# Fitting an antibody to a DUF2251 domain

The surface covered by this antibody was made of strands and their connecting loops, with aromatic side chains, small alanines, exposed backbone and several acidic residues. It belonged to a DUF2251 domain-containing protein from Pseudoxanthomonas.

The target sequence: MAFNVFVEARETVSVGGGVFLSDAAVEQPFSVVFEDDGETGYFYAHRWNSALALWEIVDALHVYNVEDVVDRQVPAEVKIGWSRDDAKAVLFINDQAQAAFDFPGKCGYCRSEFPAPARESGWRRPAWSEEVEGLFA

The starting antibody Fv: VH: QVQLVQSGAEMKKPGASVKVSCKASGYNFKYHNTHWVRQAPGQGLEWMGWILFENGKTNYAQKFQDWVTMTRDTSINTAYMELRLRSDDTAVYYCARYNPRPVTNAFADWGQGTLVTVSS VL: DIQMTQSPSFLSASVGDRVTITCRASQGISRNLAWYQQKPGKAPKLLIYAARYRQRGVPSRFGGSGSGTEFTLTISSLQPEDFATYYCQQTSNGSWTFGPGTKVEIK

Structure prediction before any mutation:
């Protein structure tokens, strides 16, 4: 089973180079951000806050440490894909799915086993498995 | 590509109202807003308020609360700002929006501005 | 209510100079800060968002830094087209506040 997604946001990035790549759903109040802050790669879930008219973070995943990345001088292709219902998002690095959010389920999935970044979010973080693809069927 | 196109310049007397339009193209996201920002001659940028497109809810800066009305027409992707004018309201009025690429809380898209001149 | 200040209010510099503009918030705003460039008769143009990231199409000579209450915009090698007024803006709450601006003139 492959990820059945729409990809509009993509970029070739330098690992550790300070990168911010994001996309929003067309029909749902959801958006996601990939950030490489020079030390750590993160994937954030955001929700539109209508009371404040702004996007706010609702969950965060620790994808990688820059110091651990082999061949970080080689540019990486980063893509963000959305499920057909605009309710689930997946991060691809070099065509491999690395992290995903299920907004209705309030679940964050990451291939890494790093602890979640600070702040309790109330989201669950199940272990990555082949069933993550099933969210994007 | 997103474009915000505003209605043309207007000259008005104190006590009149002006209604400035801001039409978006290349933009089909359900959840978005339009902000209005003004700039008096030789002065800085002053935030006036926002309107949500999904439900028409507004929030005005306190200074403008009794003077401004913001509306939108979702069928033509157009926001409106109506202001009851006083002699010190001469300014360029801008509409602005966030952009989903990147998704930030910063104004990536601006209209060209509408000069409103208030002359007695 | 978050108040924003900028320094200097005005500066004059030569082509090739390194220019630094400072913005301060009255309370912590994390990295929720944007920088805009405005040329006479034109709408503001977003330069930097989230304190440090350049908007698409912005030259690499522009850089942003800072977190919390103090932020800087740096132009590493000033060009003639950089004559403009620069504004910071906090983006962390429901009342969007601009700094008063810094006018940059080329000698």
């Amino acid at each position: 089973m492959a990820f059945n997604v729409f990809v509009e946001a993509r970029e070739t990035v330098s690992v550790g180079g300070g990168v911010f790549l994001s996309d929003a759903a067309v029909e749902q109040p959801f958006s996601v951000v990939f950030e490489d802050d020079g030390e750590t790669g993160y994937f954030y879930a955001h929700r539109w806050n209508s009371a404040l008219a702004l996007w706010e973070i609702v969950d965060a995943l620790h994808v990688y440490n820059v110091e651990d990345v082999v061949d970080r001088q080689v540019p990486a292709e980063v893509k963000i894909g959305w499920s057909r219902d605009d309710a689930k998002a997946v991060l691809f690095i070099n065509d491999q799915a690395q992290a995903a959010f299920d907004f209705p389920g309030k679940c964050g999935y990451c291939r890494s086993e790093f602890p979640a970044p600070a702040r309790e979010s109330g989201w669950r973080r199940p272990a990555w498995s082949e069933e993550v693809e099933g969210l994007f069927a | 590509q997103v474009q915000l196109v505003q209605s043309g310049a207007e000259m008005k007397k104190p006590g009149a109202s002006v209604k400035v339009s801001c039409k978006a193209s290349g933009y089909n996201f359900k959840y978005h807003n339009t902000h209005w920002v003004r700039q008096a001659p030789g002065q800085g940028l002053e935030w006036m308020g926002w309107i949500l497109f999904e439900n028409g809810k507004t929030n005005y800066a306190q200074k403008f609360q009794d003077w401004v009305t913001m509306t939108r027409d979702t069928s033509i992707n157009t926001a409106y700002m109506e202001l009851r004018l006083r002699s010190d309201d001469t300014a360029v009025y801008y509409c602005a929006r966030y952009n989903p690429r990147p998704v930030t809380n910063a104004f990536a898209d601006w209209g060209q501005g509408t000069l409103v001149t208030v002359s007695s | 209510d978050i108040q924003m200040t900028q320094s200097p209010s005005f500066l004059s510099a030569s082509v090739g100079d390194r220019v630094t503009i400072t913005c301060r918030a009255s309370q912590g705003i994390s990295r929720n800060l944007a920088w805009y460039q405005q040329k006479p008769g034109k709408a503001p143009k977003l330069l930097i968002y989230a304190a440090r990231y350049r908007q698409r199409g912005v030259p690499s000579r522009f850089g942003g830094s800072g977190s919390g209450t103090e932020f800087t915009l740096t132009i590493s090698s000033l060009q003639p087209e950089d004559f403009a007024t620069y504004y910071c803006q906090q983006t962390s709450n429901g009342s969007w506040t601009f700094g008063p601006g810094t006018k940059v003139e080329i000698k």

Numbering ran sequentially along each chain, without an antibody numbering scheme. Every structure and binding outcome here was a computer prediction, and none was measured. Each design was made from, and compared with, the best one so far, which I'll call the template.

## The acidic patch and the loop around target A53

We began in CDR-L2, with R to K at light-chain position 52, and the modelled interaction stayed about the same. Both long, basic side chains hydrogen-bonded to the backbone of target D37, so lysine apparently did the same job. The template kept arginine.

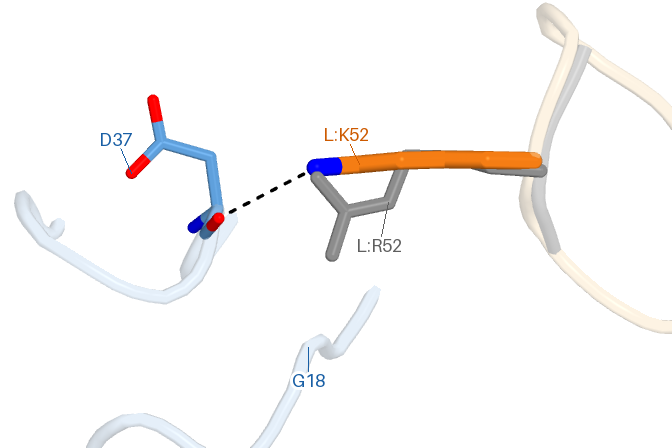
R to K at light-chain position 52 near target G18 and D37, with the old side chain gray, the new one orange and target residues blue. In every panel, a dashed line is a polar contact in that particular model; the description keeps to bonds found in a majority of the models.

The next design combined W to V at heavy-chain position 50, in CDR-H2, with Y to W at light-chain position 53, in CDR-L2. The modelled interaction got weaker, and both were dropped. Valine still touched target A53, and tryptophan kept tyrosine's contacts with target G18, V19, F20 and E35, hydrogen bond included. Elsewhere, though, heavy-chain F29 left target A25 and V26, and heavy-chain K30 lost its backbone bond to V26. The altered bulk may have shifted the antibody, but neither change could be blamed alone.

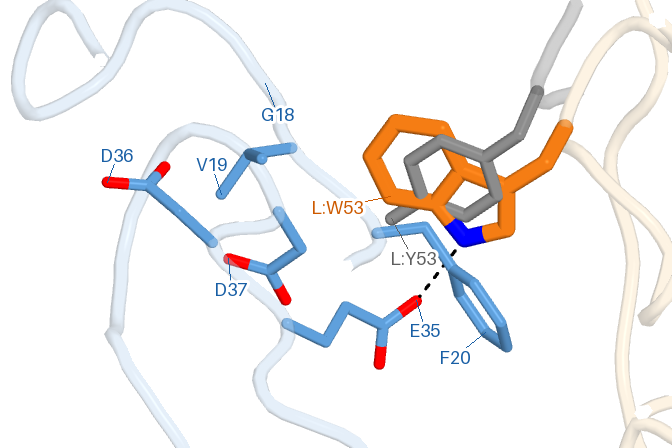
Y to W at light-chain position 53, beside target G18, V19, F20 and E35.

R to H at light-chain position 31, in CDR-L1, weakened the modelled interaction and was discarded. Arginine had formed a salt bridge with target E35. Histidine found no lasting partner, probably because it was shorter and largely uncharged, and light-chain Y53 also slipped off target V19.

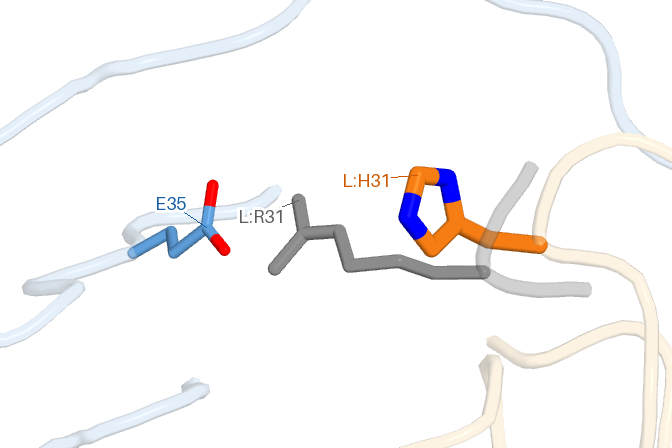
R to H at light-chain position 31, with target E35.

With W to R at light-chain position 96, in CDR-L3, the modelled interaction got stronger. Tryptophan had rested against target A53, whereas arginine hydrogen-bonded to that residue's backbone and lay against target L54. Heavy-chain W50 also gained contact with target A51 and L52, and heavy-chain N105 with target W55. Replacing a rigid ring with a flexible chain may have let this stretch of the target settle closer. This design became the template.

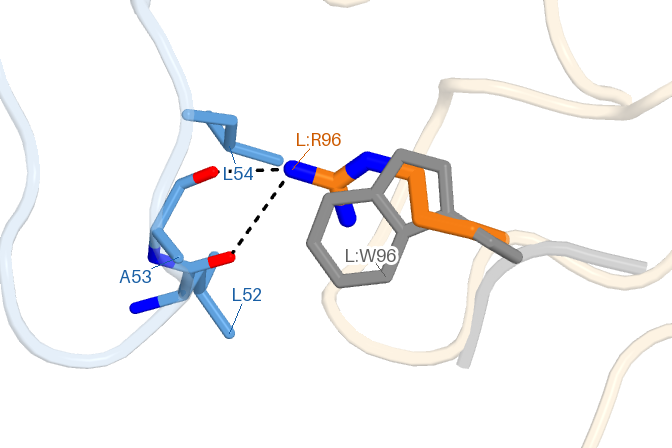
W to R at light-chain position 96, alongside target L52, A53 and L54.

## The CDR1 loops of both chains

In CDR-H1, F to I at heavy-chain position 29 left the modelled interaction essentially unchanged. Phenylalanine had lain across target A24, A25 and V26, which isoleucine only grazed. Close packing there seemed to add little, though phenylalanine stayed in the template.

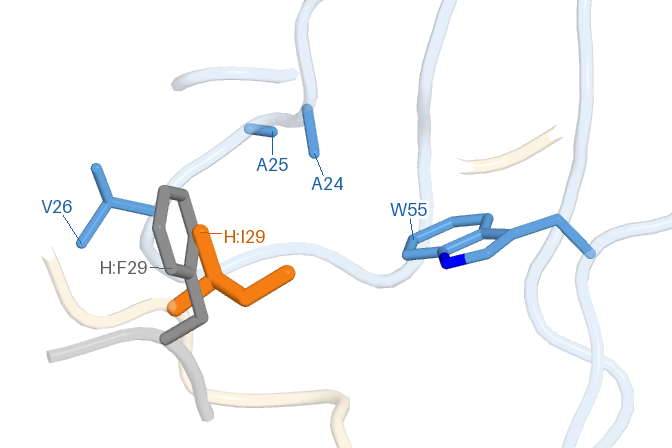
F to I at heavy-chain position 29, with target A24, A25, V26 and W55.

Then came H to N at heavy-chain position 32, in CDR-H1, together with T to S at heavy-chain position 104, in CDR-H3. The modelled interaction strengthened, and both changes entered the template. The contacts did not explain why. Asparagine, like histidine, only brushed target W48, and serine gave up threonine's contact with target F20. Smaller side chains might have eased the loops' fit, but neither change was tested alone.

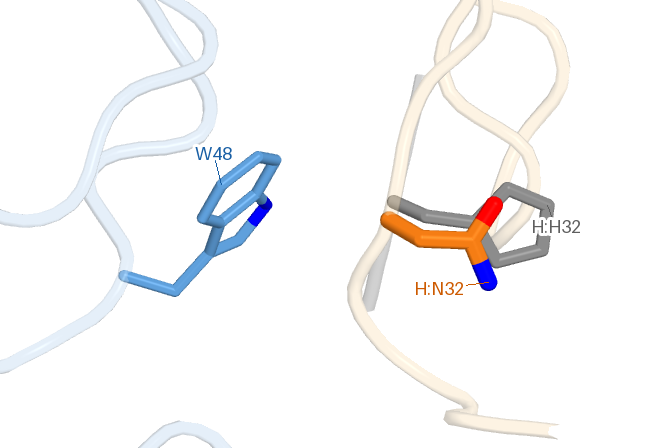
H to N at heavy-chain position 32, near target W48.

Back in CDR-L1, R to G at light-chain position 31 made the modelled interaction weaker, so arginine remained. Without a side chain, glycine lost the salt bridge to target E35 and held no stable contact. Two very different replacements had now pointed to the value of that charge pair.

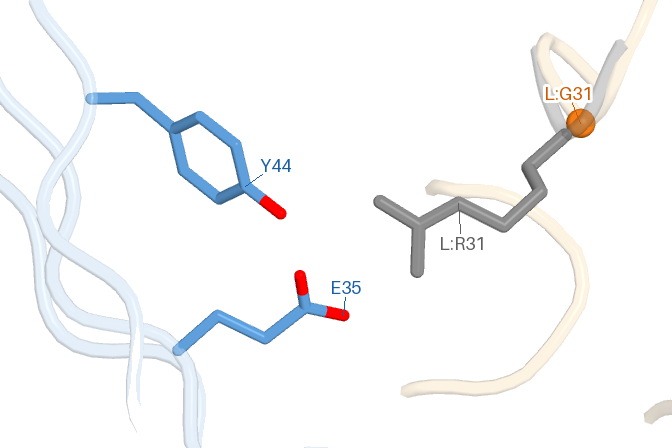
R to G at light-chain position 31, with target E35 and Y44.

After N to A at heavy-chain position 33, in CDR-H1, the modelled interaction held level, and the template stood. Alanine still met target W48 but lost asparagine's packing and hydrogen bond at target A53. Meanwhile heavy-chain Y31 reached target W55, and heavy-chain K30 left target E27. The bond looked dispensable, perhaps because a polar group must shed water to form one.

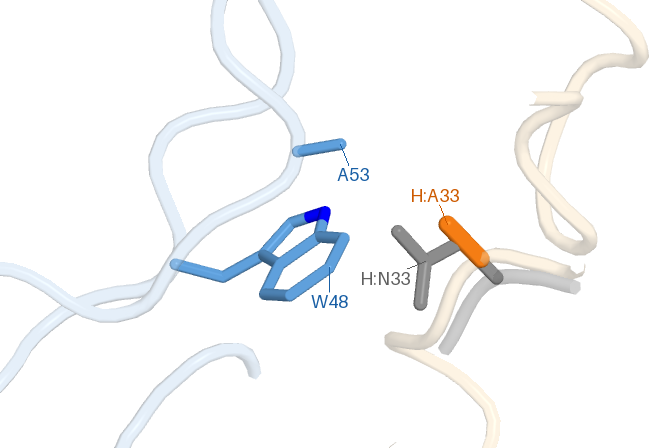
N to A at heavy-chain position 33, beside target W48 and A53.

## The target stretch from A51 to W55

S to F at light-chain position 92, in CDR-L3, made little difference to the modelled interaction and was not kept. Both residues merely skimmed target L54, so the large ring apparently had nothing to bury itself against.

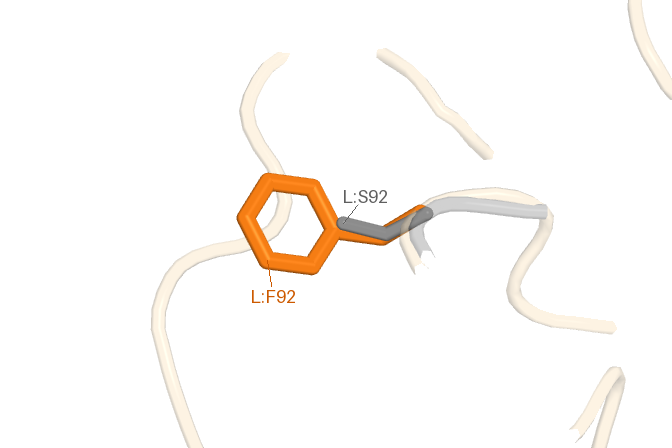
S to F at light-chain position 92, with no target residue near enough to be drawn.

The design with W to Y at heavy-chain position 50 gave a weaker modelled interaction and was set aside. Tryptophan had spread over target A51, L52 and A53. Tyrosine hydrogen-bonded to the A51 backbone but packed only against A53, and heavy-chain L52 lost touch with target W48. Broad coverage seemed worth more than the new bond, a reading that also fitted the earlier valine design.

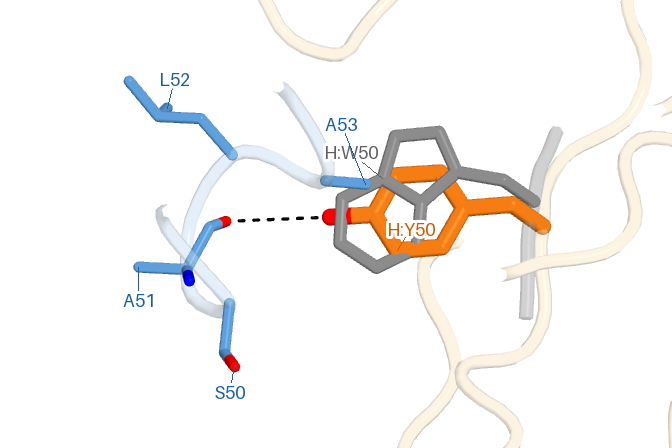
W to Y at heavy-chain position 50, facing target S50, A51, L52 and A53.

Within CDR-H3, P to M at heavy-chain position 100 was paired with N to T at heavy-chain position 105. The modelled interaction got much weaker, and neither was retained. Methionine kept contact with target A24 and added target W55, while heavy-chain V103 gained A24, but the backbone hydrogen bond from position 100 to target S22 disappeared. Threonine stayed against target L54 yet lost asparagine's packing on W55 and its bond to that residue's backbone. Losing proline's rigidity, asparagine's anchoring or both could have been responsible.

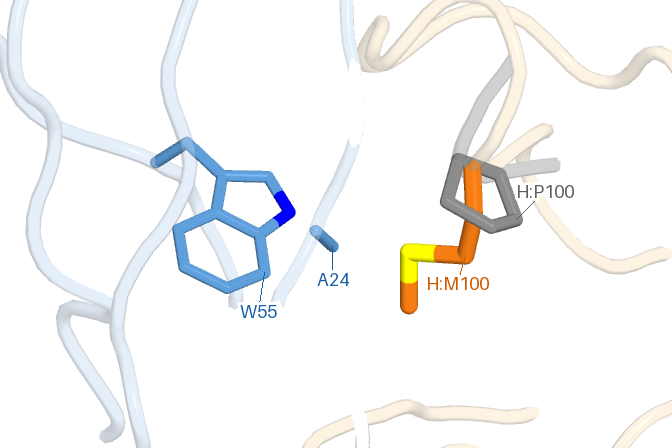
P to M at heavy-chain position 100, with target A24 and W55.

## The light chain beside target D37 and F20

For R to W at light-chain position 52, the modelled interaction was about as strong as before, and the template was unaltered. The hydrogen bond to the target D37 backbone went, leaving tryptophan in glancing contact with target E35 and D37. Together with the lysine result, this suggested a tolerant position.

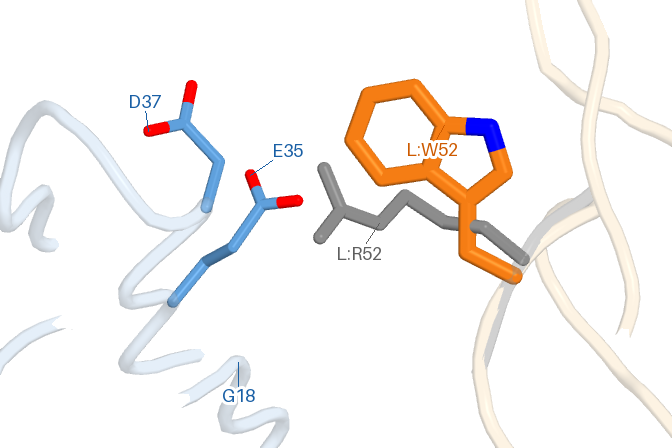
R to W at light-chain position 52, near target G18, E35 and D37.

A framework change, Y to V at light-chain position 49, weakened the modelled interaction and went no further. Valine still touched target F20, as tyrosine had, but heavy-chain P102 lost its contact with that ring. New packing of light-chain A50 against F20, and of heavy-chain R101 against target D23, evidently did not compensate. The larger tyrosine may have helped both chains close around F20.

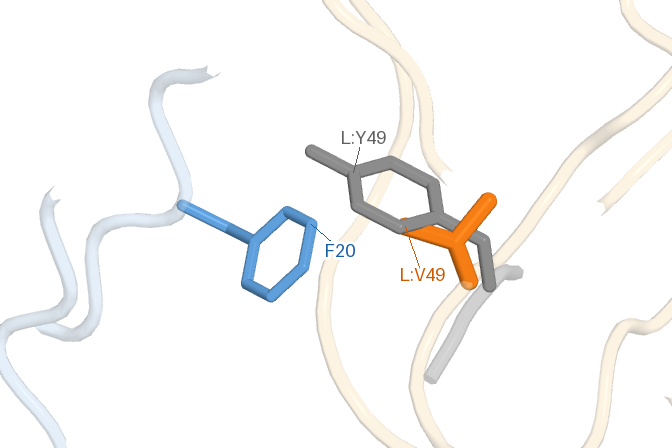
Y to V at light-chain position 49, beside target F20.

## The CDR3 loops of both chains

Y to I at heavy-chain position 98 came with R to K at heavy-chain position 101, and the modelled interaction scarcely moved. Isoleucine gave up tyrosine's contact with target W48 and only brushed target A53 and W55. Arginine had touched target E8 and formed a salt bridge with target D23, while lysine bridged to both. Heavy-chain P100 traded its bond to target S22 for contact with W55, and heavy-chain Y31 left target E27. Gains and losses may have cancelled, and neither change was adopted.

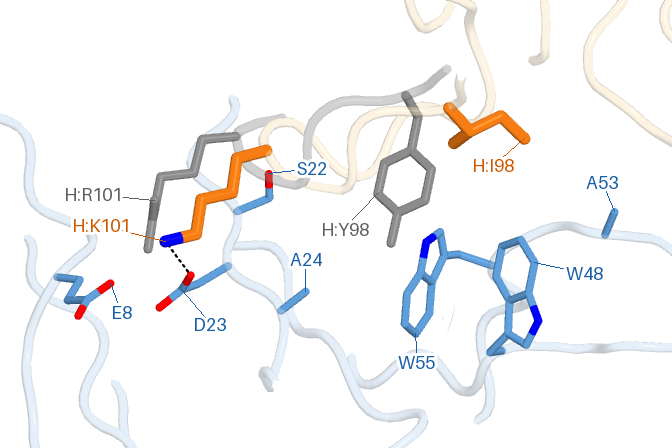
Y to I at heavy-chain position 98 and R to K at 101, among target E8, D23, W48, A53 and W55.

When R to K at heavy-chain position 101 was joined by V to T at heavy-chain position 103, the modelled interaction got weaker, and the template stayed. Lysine again bridged to target E8 and D23. Threonine kept valine's backbone bond to target S22 and its contacts with target S31 and W55, but no longer packed against S22. Heavy-chain P100 lost its hold on target S22 and A24, and heavy-chain K30 left target E27. Since lysine had been tolerated in the previous pairing, suspicion fell on the hydroxyl replacing a valine methyl, although no design isolated it.

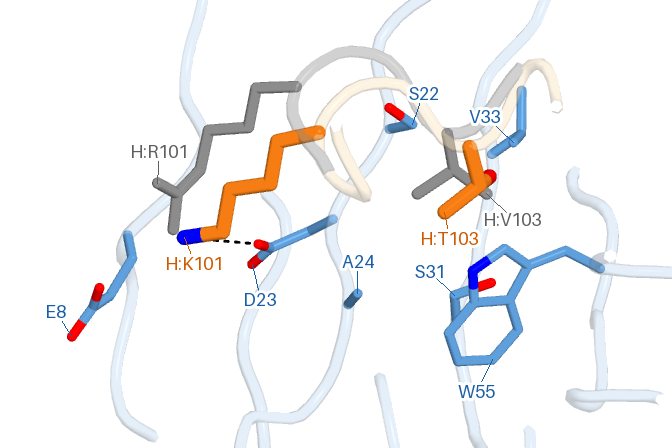
R to K at heavy-chain position 101 and V to T at 103, among target E8, S22, D23, S31 and W55.

In CDR-L3, S to G at light-chain position 92 plus R to Q at light-chain position 96 left the modelled interaction much as it was, and neither was carried forward. Glycine, like serine, hardly met target L54, while glutamine lost arginine's bond to target A53 and its packing against L54. So arginine's earlier benefit may have owed more to removing tryptophan than to its own contacts, though the accompanying glycine left that uncertain.

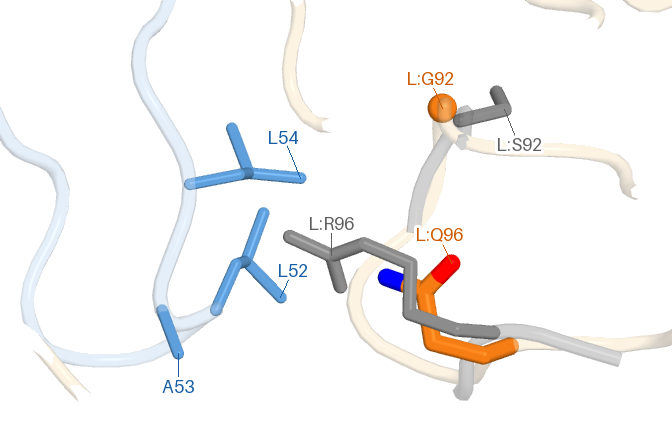
S to G at light-chain position 92 and R to Q at 96, with target L52, A53 and L54.

## The whole interface

The best design carried W to R at light-chain position 96, H to N at heavy-chain position 32 and T to S at heavy-chain position 104. Its modelled interaction was much stronger than the starting antibody's, and its interface was predicted with confidence.

Its sequence: VH: QVQLVQSGAEMKKPGASVKVSCKASGYNFKYNNTHWVRQAPGQGLEWMGWILFENGKTNYAQKFQDWVTMTRDTSINTAYMELRLRSDDTAVYYCARYNPRPVSNAFADWGQGTLVTVSS VL: DIQMTQSPSFLSASVGDRVTITCRASQGISRNLAWYQQKPGKAPKLLIYAARYRQRGVPSRFGGSGSGTEFTLTISSLQPEDFATYYCQQTSNGSRTFGPGTKVEIK

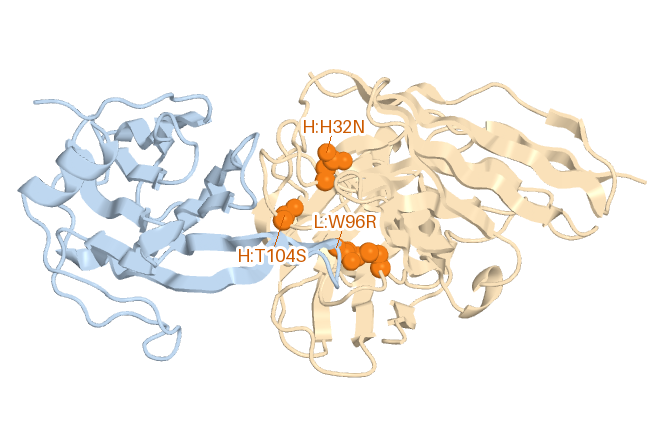
The final complex, with the target pale blue, the antibody pale orange and side chains differing from the start as orange spheres.

So what did this target want? On the light chain, the predictions favored a long, positive arginine at 31 for target E35, an aromatic tyrosine at 49 against target F20, and a flexible polar residue over tryptophan at 96. On the heavy chain, they favored a broad tryptophan at 50 across target A51 to A53. From paired changes only, they also favored rigid P100, nonpolar V103 and hydrogen-bonding N105 around target S22 and W55, with the smaller N32 and S104.

Heavy-chain positions 29 and 33 and light-chain positions 52 and 92 tolerated what was tried. The changes to avoid, by these predictions, were breaking the salt bridge to target E35, shrinking heavy-chain W50 or light-chain Y49, and loosening CDR-H3's grip on the target's strands.